User: What surface does the binder cover on this target, a bacterial rRNA small subunit methyltransferase F RNA-binding PUA-like domain-containing protein?

Target: MLVSVSLPEQQAVLEYWSTRFGVPSTALAGLRFLVRGKNFWAITELTGLEEPLAVLKVEAAGLPFLRKRRGVWKPTTAALLLLGDTVTKNVIDLSEETVDPFLRGKTLPGPFPVEGGYVAVRYEEKMLGCALLGKAGLKSQLPRAWVETLLSGRPGMDEDV

Starting minibinder: LAYLKVRLDEDLKDENGKPFDDVPARTIPDPDDPDQFIVVVKDDDGETRYYFDAQAKRLRKIR

Folding the sequences together gives this model.
Amino acid sequence: MLVSVSLPEQQAVLEYWSTRFGVPSTALAGLRFLVRGKNFWAITELTGLEEPLAVLKVEAAGLPFLRKRRGVWKPTTAALLLLGDTVTKNVIDLSEETVDPFLRGKTLPGPFPVEGGYVAVRYEEKMLGCALLGKAGLKSQLPRAWVETLLSGRPGMDEDV
Amino acid sequence: LAYLKVRLDEDLKDENGKPFDDVPARTIPDPDDPDQFIVVVKDDDGETRYYFDAQAKRLRKIR
Repeated sequence: MLVSVSLPEQQAVLEYWSTRFGVPSTALAGLRFLVRGKNFWAITELTGLEEPLAVLKVEAAGLPFLRKRRGVWKPTTAALLLLGDTVTKNVIDLSEETVDPFLRGKTLPGPFPVEGGYVAVRYEEKMLGCALLGKAGLKSQLPRAWVETLLSGRPGMDEDV
Repeated sequence: LAYLKVRLDEDLKDENGKPFDDVPARTIPDPDDPDQFIVVVKDDDGETRYYFDAQAKRLRKIR
């Protein structure tokens, strides 16, 4: 069941977002973090949450935010979308030439002026979500449903083409 | 961002004292009282809403 993070866990989450993505702690101040195993969720901090959390068996809550992986942490695309312009470090701006190949899952060759591993990607100053920068290049980590939504909204694109 | 997905089990009872049996539900904030939560259970026939009494571990049916 999901439980509230401990104070050390909360501090580690805040430090991760600041160090990896330049997100100030003030951007996270209205959130409560919940954890089960290696998965973190965020909900809006509300009066009255203590009673449901103490009494009910909580399986999921709000927005998936982080995953602990072996050796590294992975941000969710949902968290990056919520945090938006507060993400200022390890951000790659895609071009008109690269956004469609990226959305279709092609590996974009480098170099990119960011640290390797999980990074954020934007297009036209709007956050798209999470990507992985490895030796072969940059590859999308966007959820399939989000990719479908993004492709449907592009000029000249139809469903199923 | 304020939804909890929960399971209602034998530790919780309705207003008649009948325990729940592993029922999936979710919470939402009460629109008339921001310090309270409503429990919502959906089934094939619709949804049932409950006021939540945490101290008594009771759910009281709405409508």

Expert: It covers the target's stretch from Ile43 to Leu63: a strand, a loop, a helix and another strand, whose edge pairs with the binder's first strand. All structures and binding effects here are computed, not measured. Each round swaps binder residues in the parent sequence, the best design so far.

User: What does D11P+A54S do in the first round?

Expert: It is predicted to bind far worse. In the parent, binder Asp11 grazes target Lys57 and binder Ala54 rests on target Glu51. The variant has no reliable placement. Proline may strain its loop, but neither swap is tested alone.

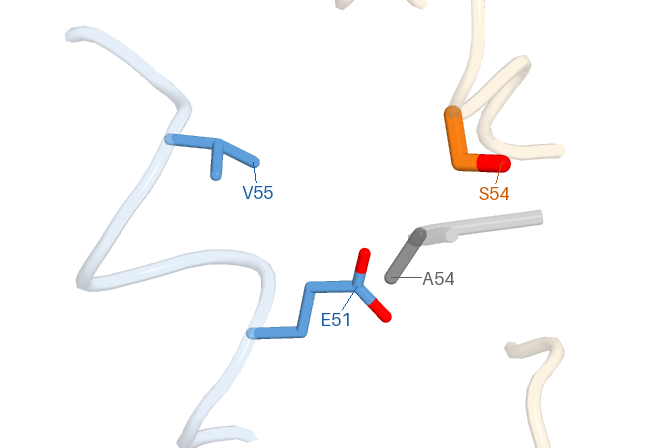
A54S near target Glu51 and Val55, with the old side chain gray, the new one orange and target residues blue. Only one of the repeated predictions is pictured each time, with dashes for its possible hydrogen bonds; the text counts only contacts that most of the models share.

User: And F37T+A54F?

Expert: Predicted binding is greatly reduced, and the docking becomes uncertain. Binder Phe37 normally covers target Gly48, Leu49 and Pro52. Threonine may leave that nonpolar patch exposed, while phenylalanine at 54 may crowd target Glu51.

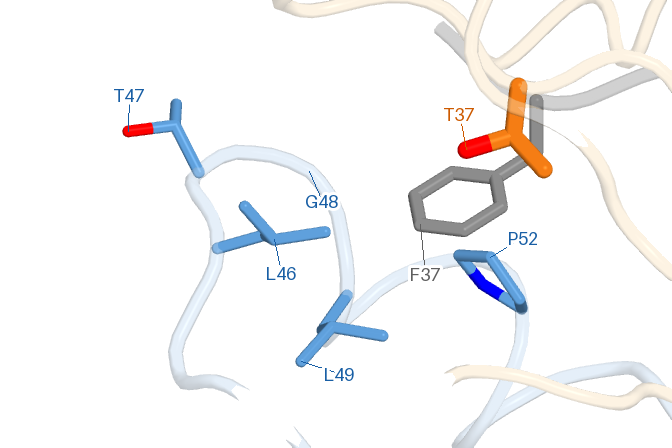
F37T, laid onto the parent's pose, with target Leu46, Leu49 and Pro52.

User: How does R7Y+A54D fare?

Expert: It ranks lower. Binder Tyr7 keeps the backbone hydrogen bond to target Lys57 but loses arginine's salt bridge to target Glu59. Binder Asp54 also brings negative charge close to target Glu51. Either could cost affinity.

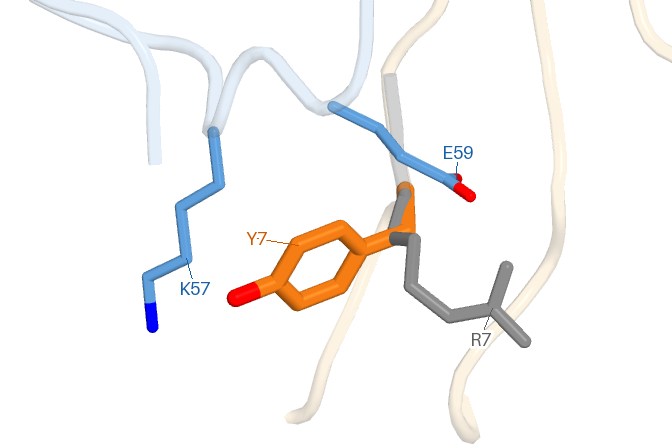
R7Y with target Lys57 and Glu59.

User: What about L4Y+F52L?

Expert: The pair is expected to reduce affinity, and no dependable pose emerges. Binder Leu4 sits against target Leu53 and Val58, and binder Phe52 against target Val55 and Leu56. Tyrosine may fit poorly, or the smaller leucine may cover too little.

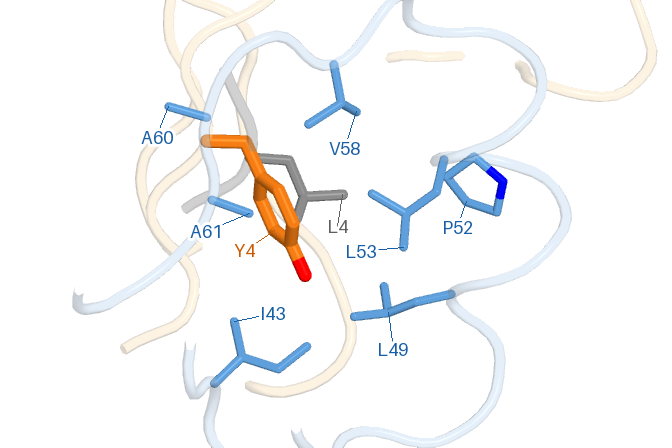
L4Y among target Ile43, Leu53 and Val58.

User: What happens with V6E+R7L?

Expert: It ranks far lower, with no trustworthy complex. Glutamate puts a charge where binder Val6 meets target Leu56, Lys57 and Val58, a largely nonpolar contact. Leucine cannot replace binder Arg7's salt bridge. Both plausibly hurt.

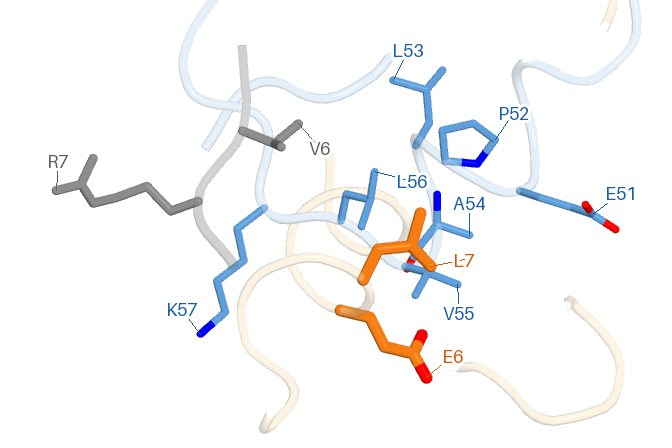
V6E+R7L, laid onto the parent's pose, near target Leu56 and Lys57.

User: And L4Y+F37M?

Expert: Predicted binding is sharply reduced, and the binder's position is unresolved. The swaps alter its packing on target Leu53 and Val58 and on target Leu49 and Pro52. Tyr4 is shared with an earlier loss, which casts suspicion on it without isolating it.

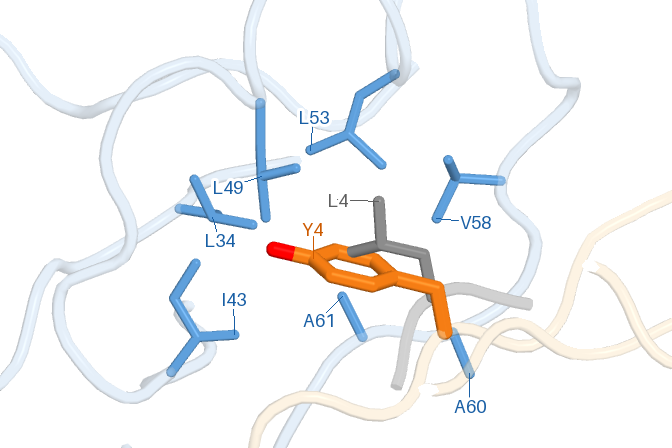
L4Y with target Leu49, Leu53 and Val58.

User: What does R7E do alone?

Expert: It is predicted to bind worse. Binder Glu7 keeps the backbone bond and gains a salt bridge to target Lys57, but now faces the like charge of target Glu59. Binder Tyr3 also loses its backbone bond to target Gly62. Pairing with Glu59 appears more valuable than the new bridge.

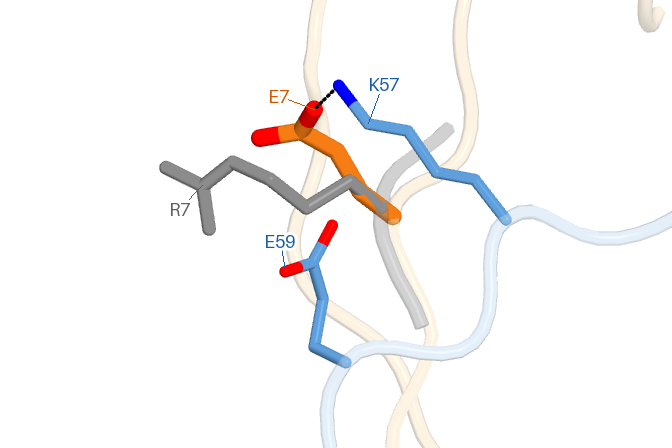
R7E with target Lys57 and Glu59.

User: How about L4F+R7K?

Expert: A large drop in affinity is expected, with no convincing pose. Lysine keeps the charge that suits target Glu59, though with less reach than arginine. Phenylalanine may be too bulky beside target Leu53 and Val58. Their effects cannot be separated.

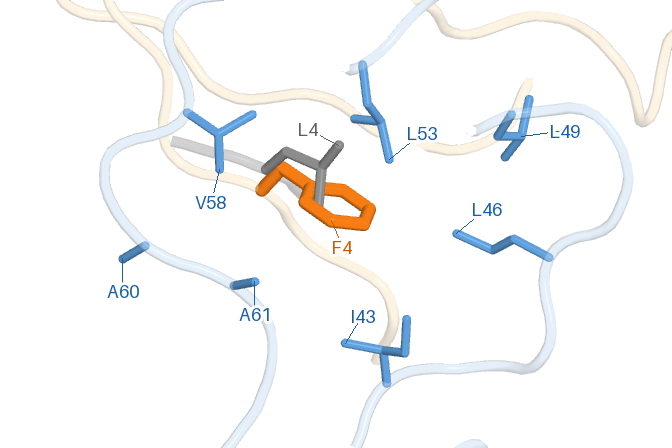
L4F among target Ile43, Leu53 and Val58.

User: And E10D?

Expert: Predicted binding is essentially unchanged, so the starting sequence remains the parent. Neither acid at this binder loop position contacts the target steadily, and small shifts elsewhere make no clear difference.

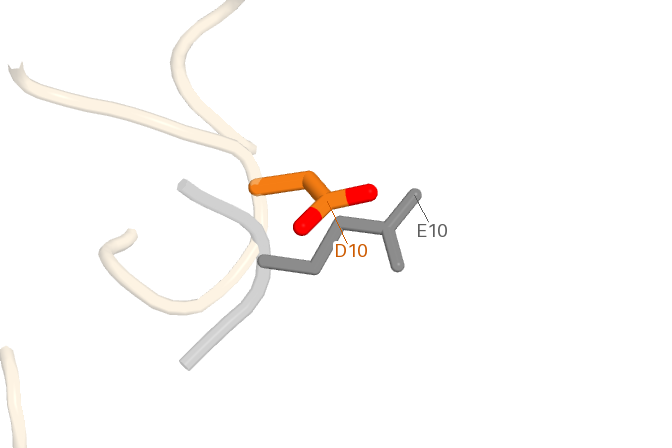
E10D, with no target residue close enough to draw.

User: What comes of A2Y+L4M?

Expert: Predicted binding is improved, and this becomes the parent sequence. Binder Ala2 touches target Leu46, whereas Tyr2 also reaches Thr44. Binder Met4 keeps leucine's contacts with target Leu53 and Val58 and adds Ile43, Leu49, Pro52 and Ala61. Its flexible chain may suit this hollow better than a ring, though the gain belongs to the pair.

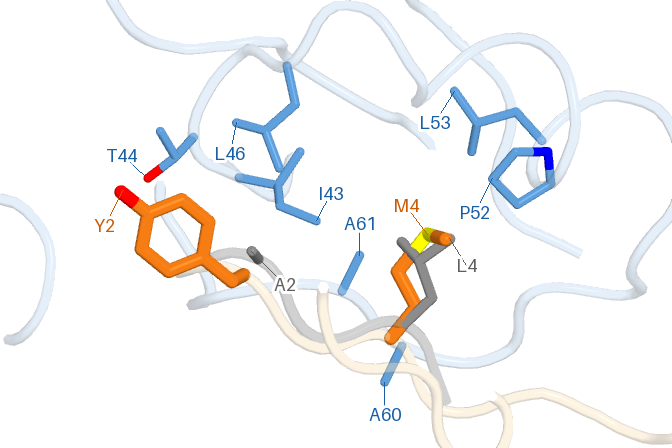
A2Y+L4M with target Ile43, Thr44, Leu46 and Leu53.

User: What about Y3F+L12I?

Expert: It ranks higher, and both swaps are carried forward. Binder Phe3 keeps tyrosine's backbone bond to target Gly62. Binder Ile12 only brushes target Val55, where leucine lay against Leu56. Those contacts don't explain the gain, although binder Phe37 and Ala54 newly reach target Leu56 and Pro52, respectively.

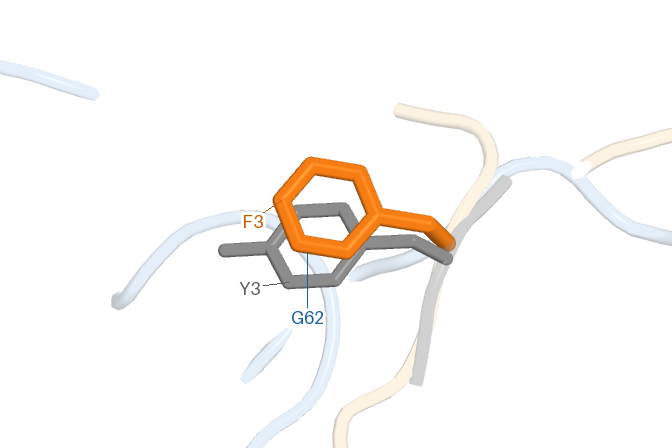
Y3F with target Gly62.

User: And D9Q+F52G?

Expert: It is predicted to bind much worse, with no settled placement. Glutamine lacks the charge behind binder Asp9's salt bridge to target Lys57. Glycine removes the ring covering target Pro52, Val55 and Leu56, and may also loosen the binder's strand.

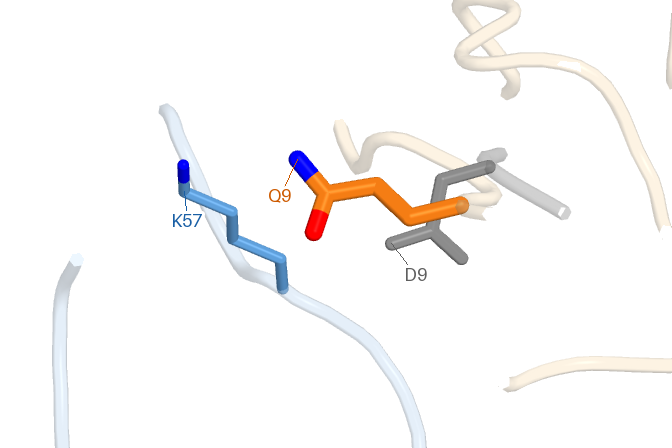
D9Q with target Lys57.

User: What does L8V do?

Expert: It is expected to reduce affinity. Binder Leu8 just skims target Leu56, and the shorter valine has no steady contact. So faint a contact hardly explains the loss; leucine may also support the binder's fold.

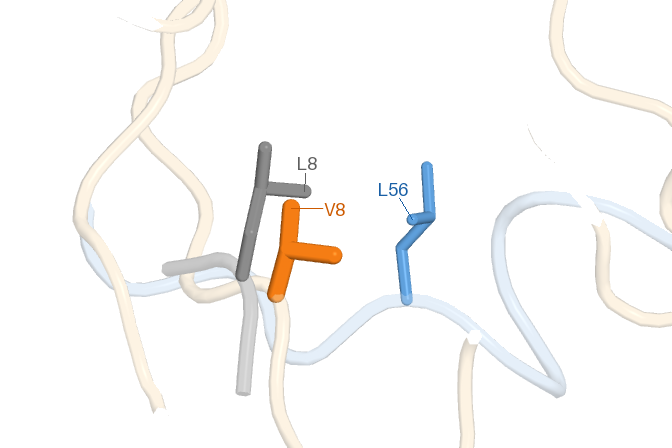
L8V with target Leu56.

User: How does R7N+A54D fare?

Expert: It ranks far lower, and its pose is unreliable. Neutral asparagine cannot form binder Arg7's salt bridge to target Glu59, and aspartate places a charge where binder Ala54 meets target Glu51 and Pro52, inviting repulsion.

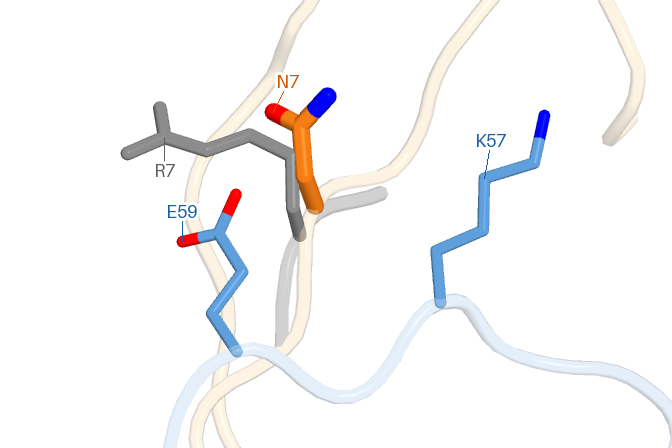
R7N with target Lys57 and Glu59.

User: And V6L+F52R?

Expert: Predicted binding is greatly reduced, leaving no credible docking. Leucine may overfill binder Val6's place against target Leu56 and Val58. Arginine brings charge to binder Phe52's nonpolar site on target Pro52, Val55 and Leu56. Either could be responsible.

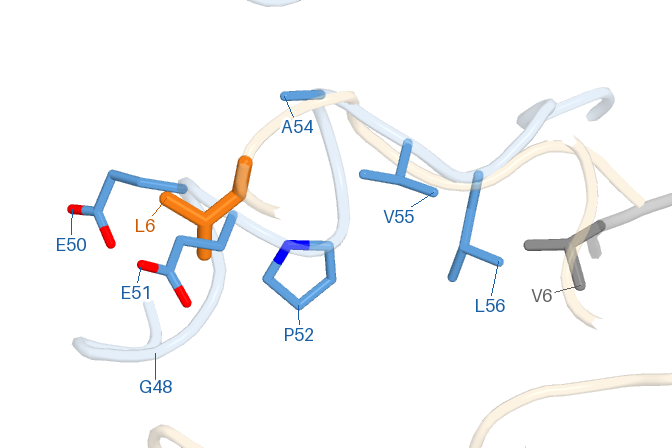
V6L, laid onto the parent's pose, near target Val55 and Leu56.

User: What about Y2F?

Expert: It is expected to enhance affinity and becomes the parent sequence. In the previous parent, binder Tyr2 rests only on target Thr44; Phe2 also reaches Ile43, Leu46 and Leu49. Without its hydroxyl, the ring probably settles more easily among these nonpolar residues, outweighing binder Leu1's lost backbone bond to target Thr44.

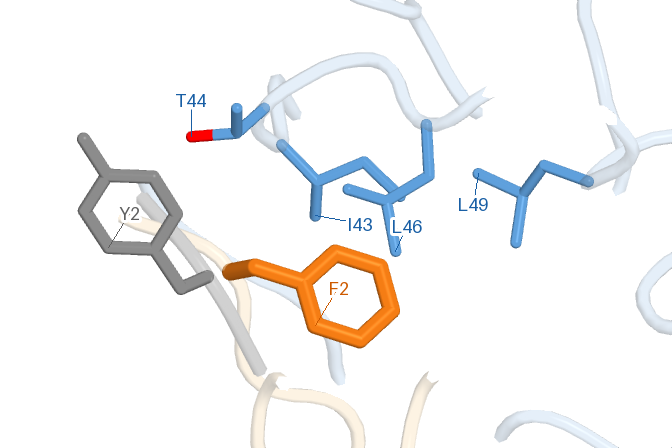
Y2F with target Ile43, Thr44, Leu46 and Leu49.

User: And F2A?

Expert: It is predicted to bind far worse. Binder Ala2 loses target Ile43 and Leu49 and only grazes Thr44 and Leu46. Binder Leu1 regains its backbone bond, but binder Asp35 loses a hydrogen bond to target Thr47. This single swap points to the ring's packing as a major anchor.

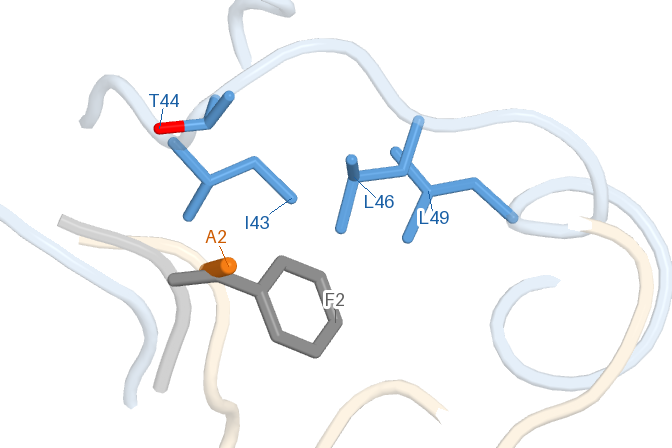
F2A with target Ile43, Thr44, Leu46 and Leu49.

User: What happens with D9N+I12F?

Expert: It ranks lower. Binder Asn9 gives up aspartate's salt bridge and scarcely meets target Lys57, and binder Asp35's bond to target Thr47 disappears. Binder Phe12 packs against target Val55 and Leu56 more fully than isoleucine, apparently without compensating.

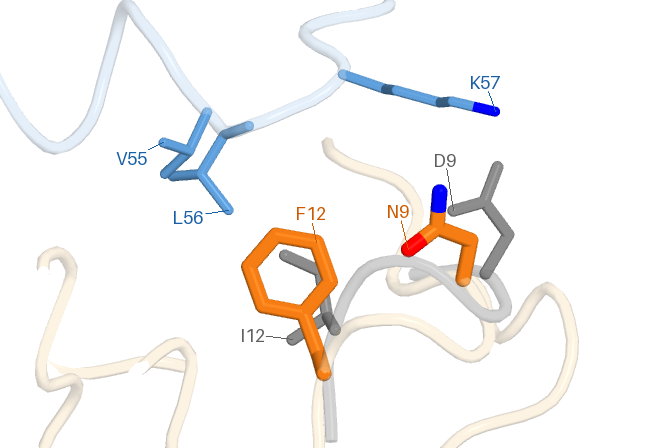
D9N+I12F with target Val55, Leu56 and Lys57.

User: Which design is best overall?

Expert: The one carrying A2F+Y3F+L4M+L12I. It is predicted to bind far better than the start, with a confidently modelled interface.

Final sequence: LFFMKVRLDEDIKDENGKPFDDVPARTIPDPDDPDQFIVVVKDDDGETRYYFDAQAKRLRKIR

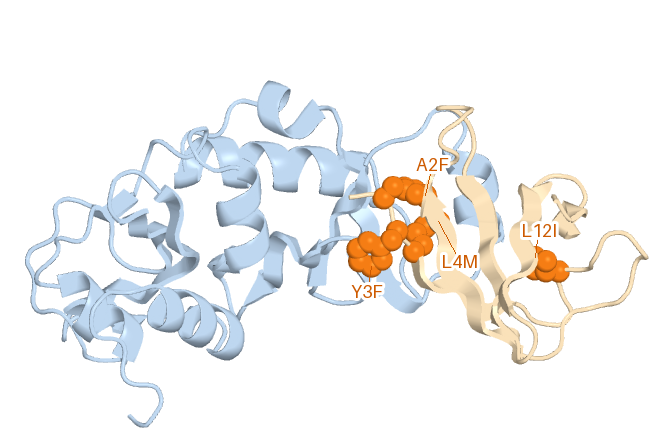
The final complex, with the target pale blue, the binder pale orange and side chains that differ from the start as orange spheres.

User: What does this target want from a binder?

Expert: The predictions favor backbone pairing from binder positions 3, 5 and 7 along target Lys57 to Gly62, surrounded by nonpolar packing. The clearest preference is phenylalanine at binder position 2, against target Ile43, Thr44, Leu46 and Leu49. Binder Met4 and Val6 cover target Leu53, Leu56 and Val58, while binder Phe37 and Phe52 lie over the target's helix, though these positions are only ever changed in paired swaps.

For charge, the predictions favor binder Arg7 opposite target Glu59 and, less certainly, binder Asp9 opposite target Lys57. They argue against alanine at binder position 2, glutamate at 7 and valine at 8. More tentatively, they disfavor rings at 4, charge at 6, small or charged residues at 52, and an acid at 54 beside target Glu51.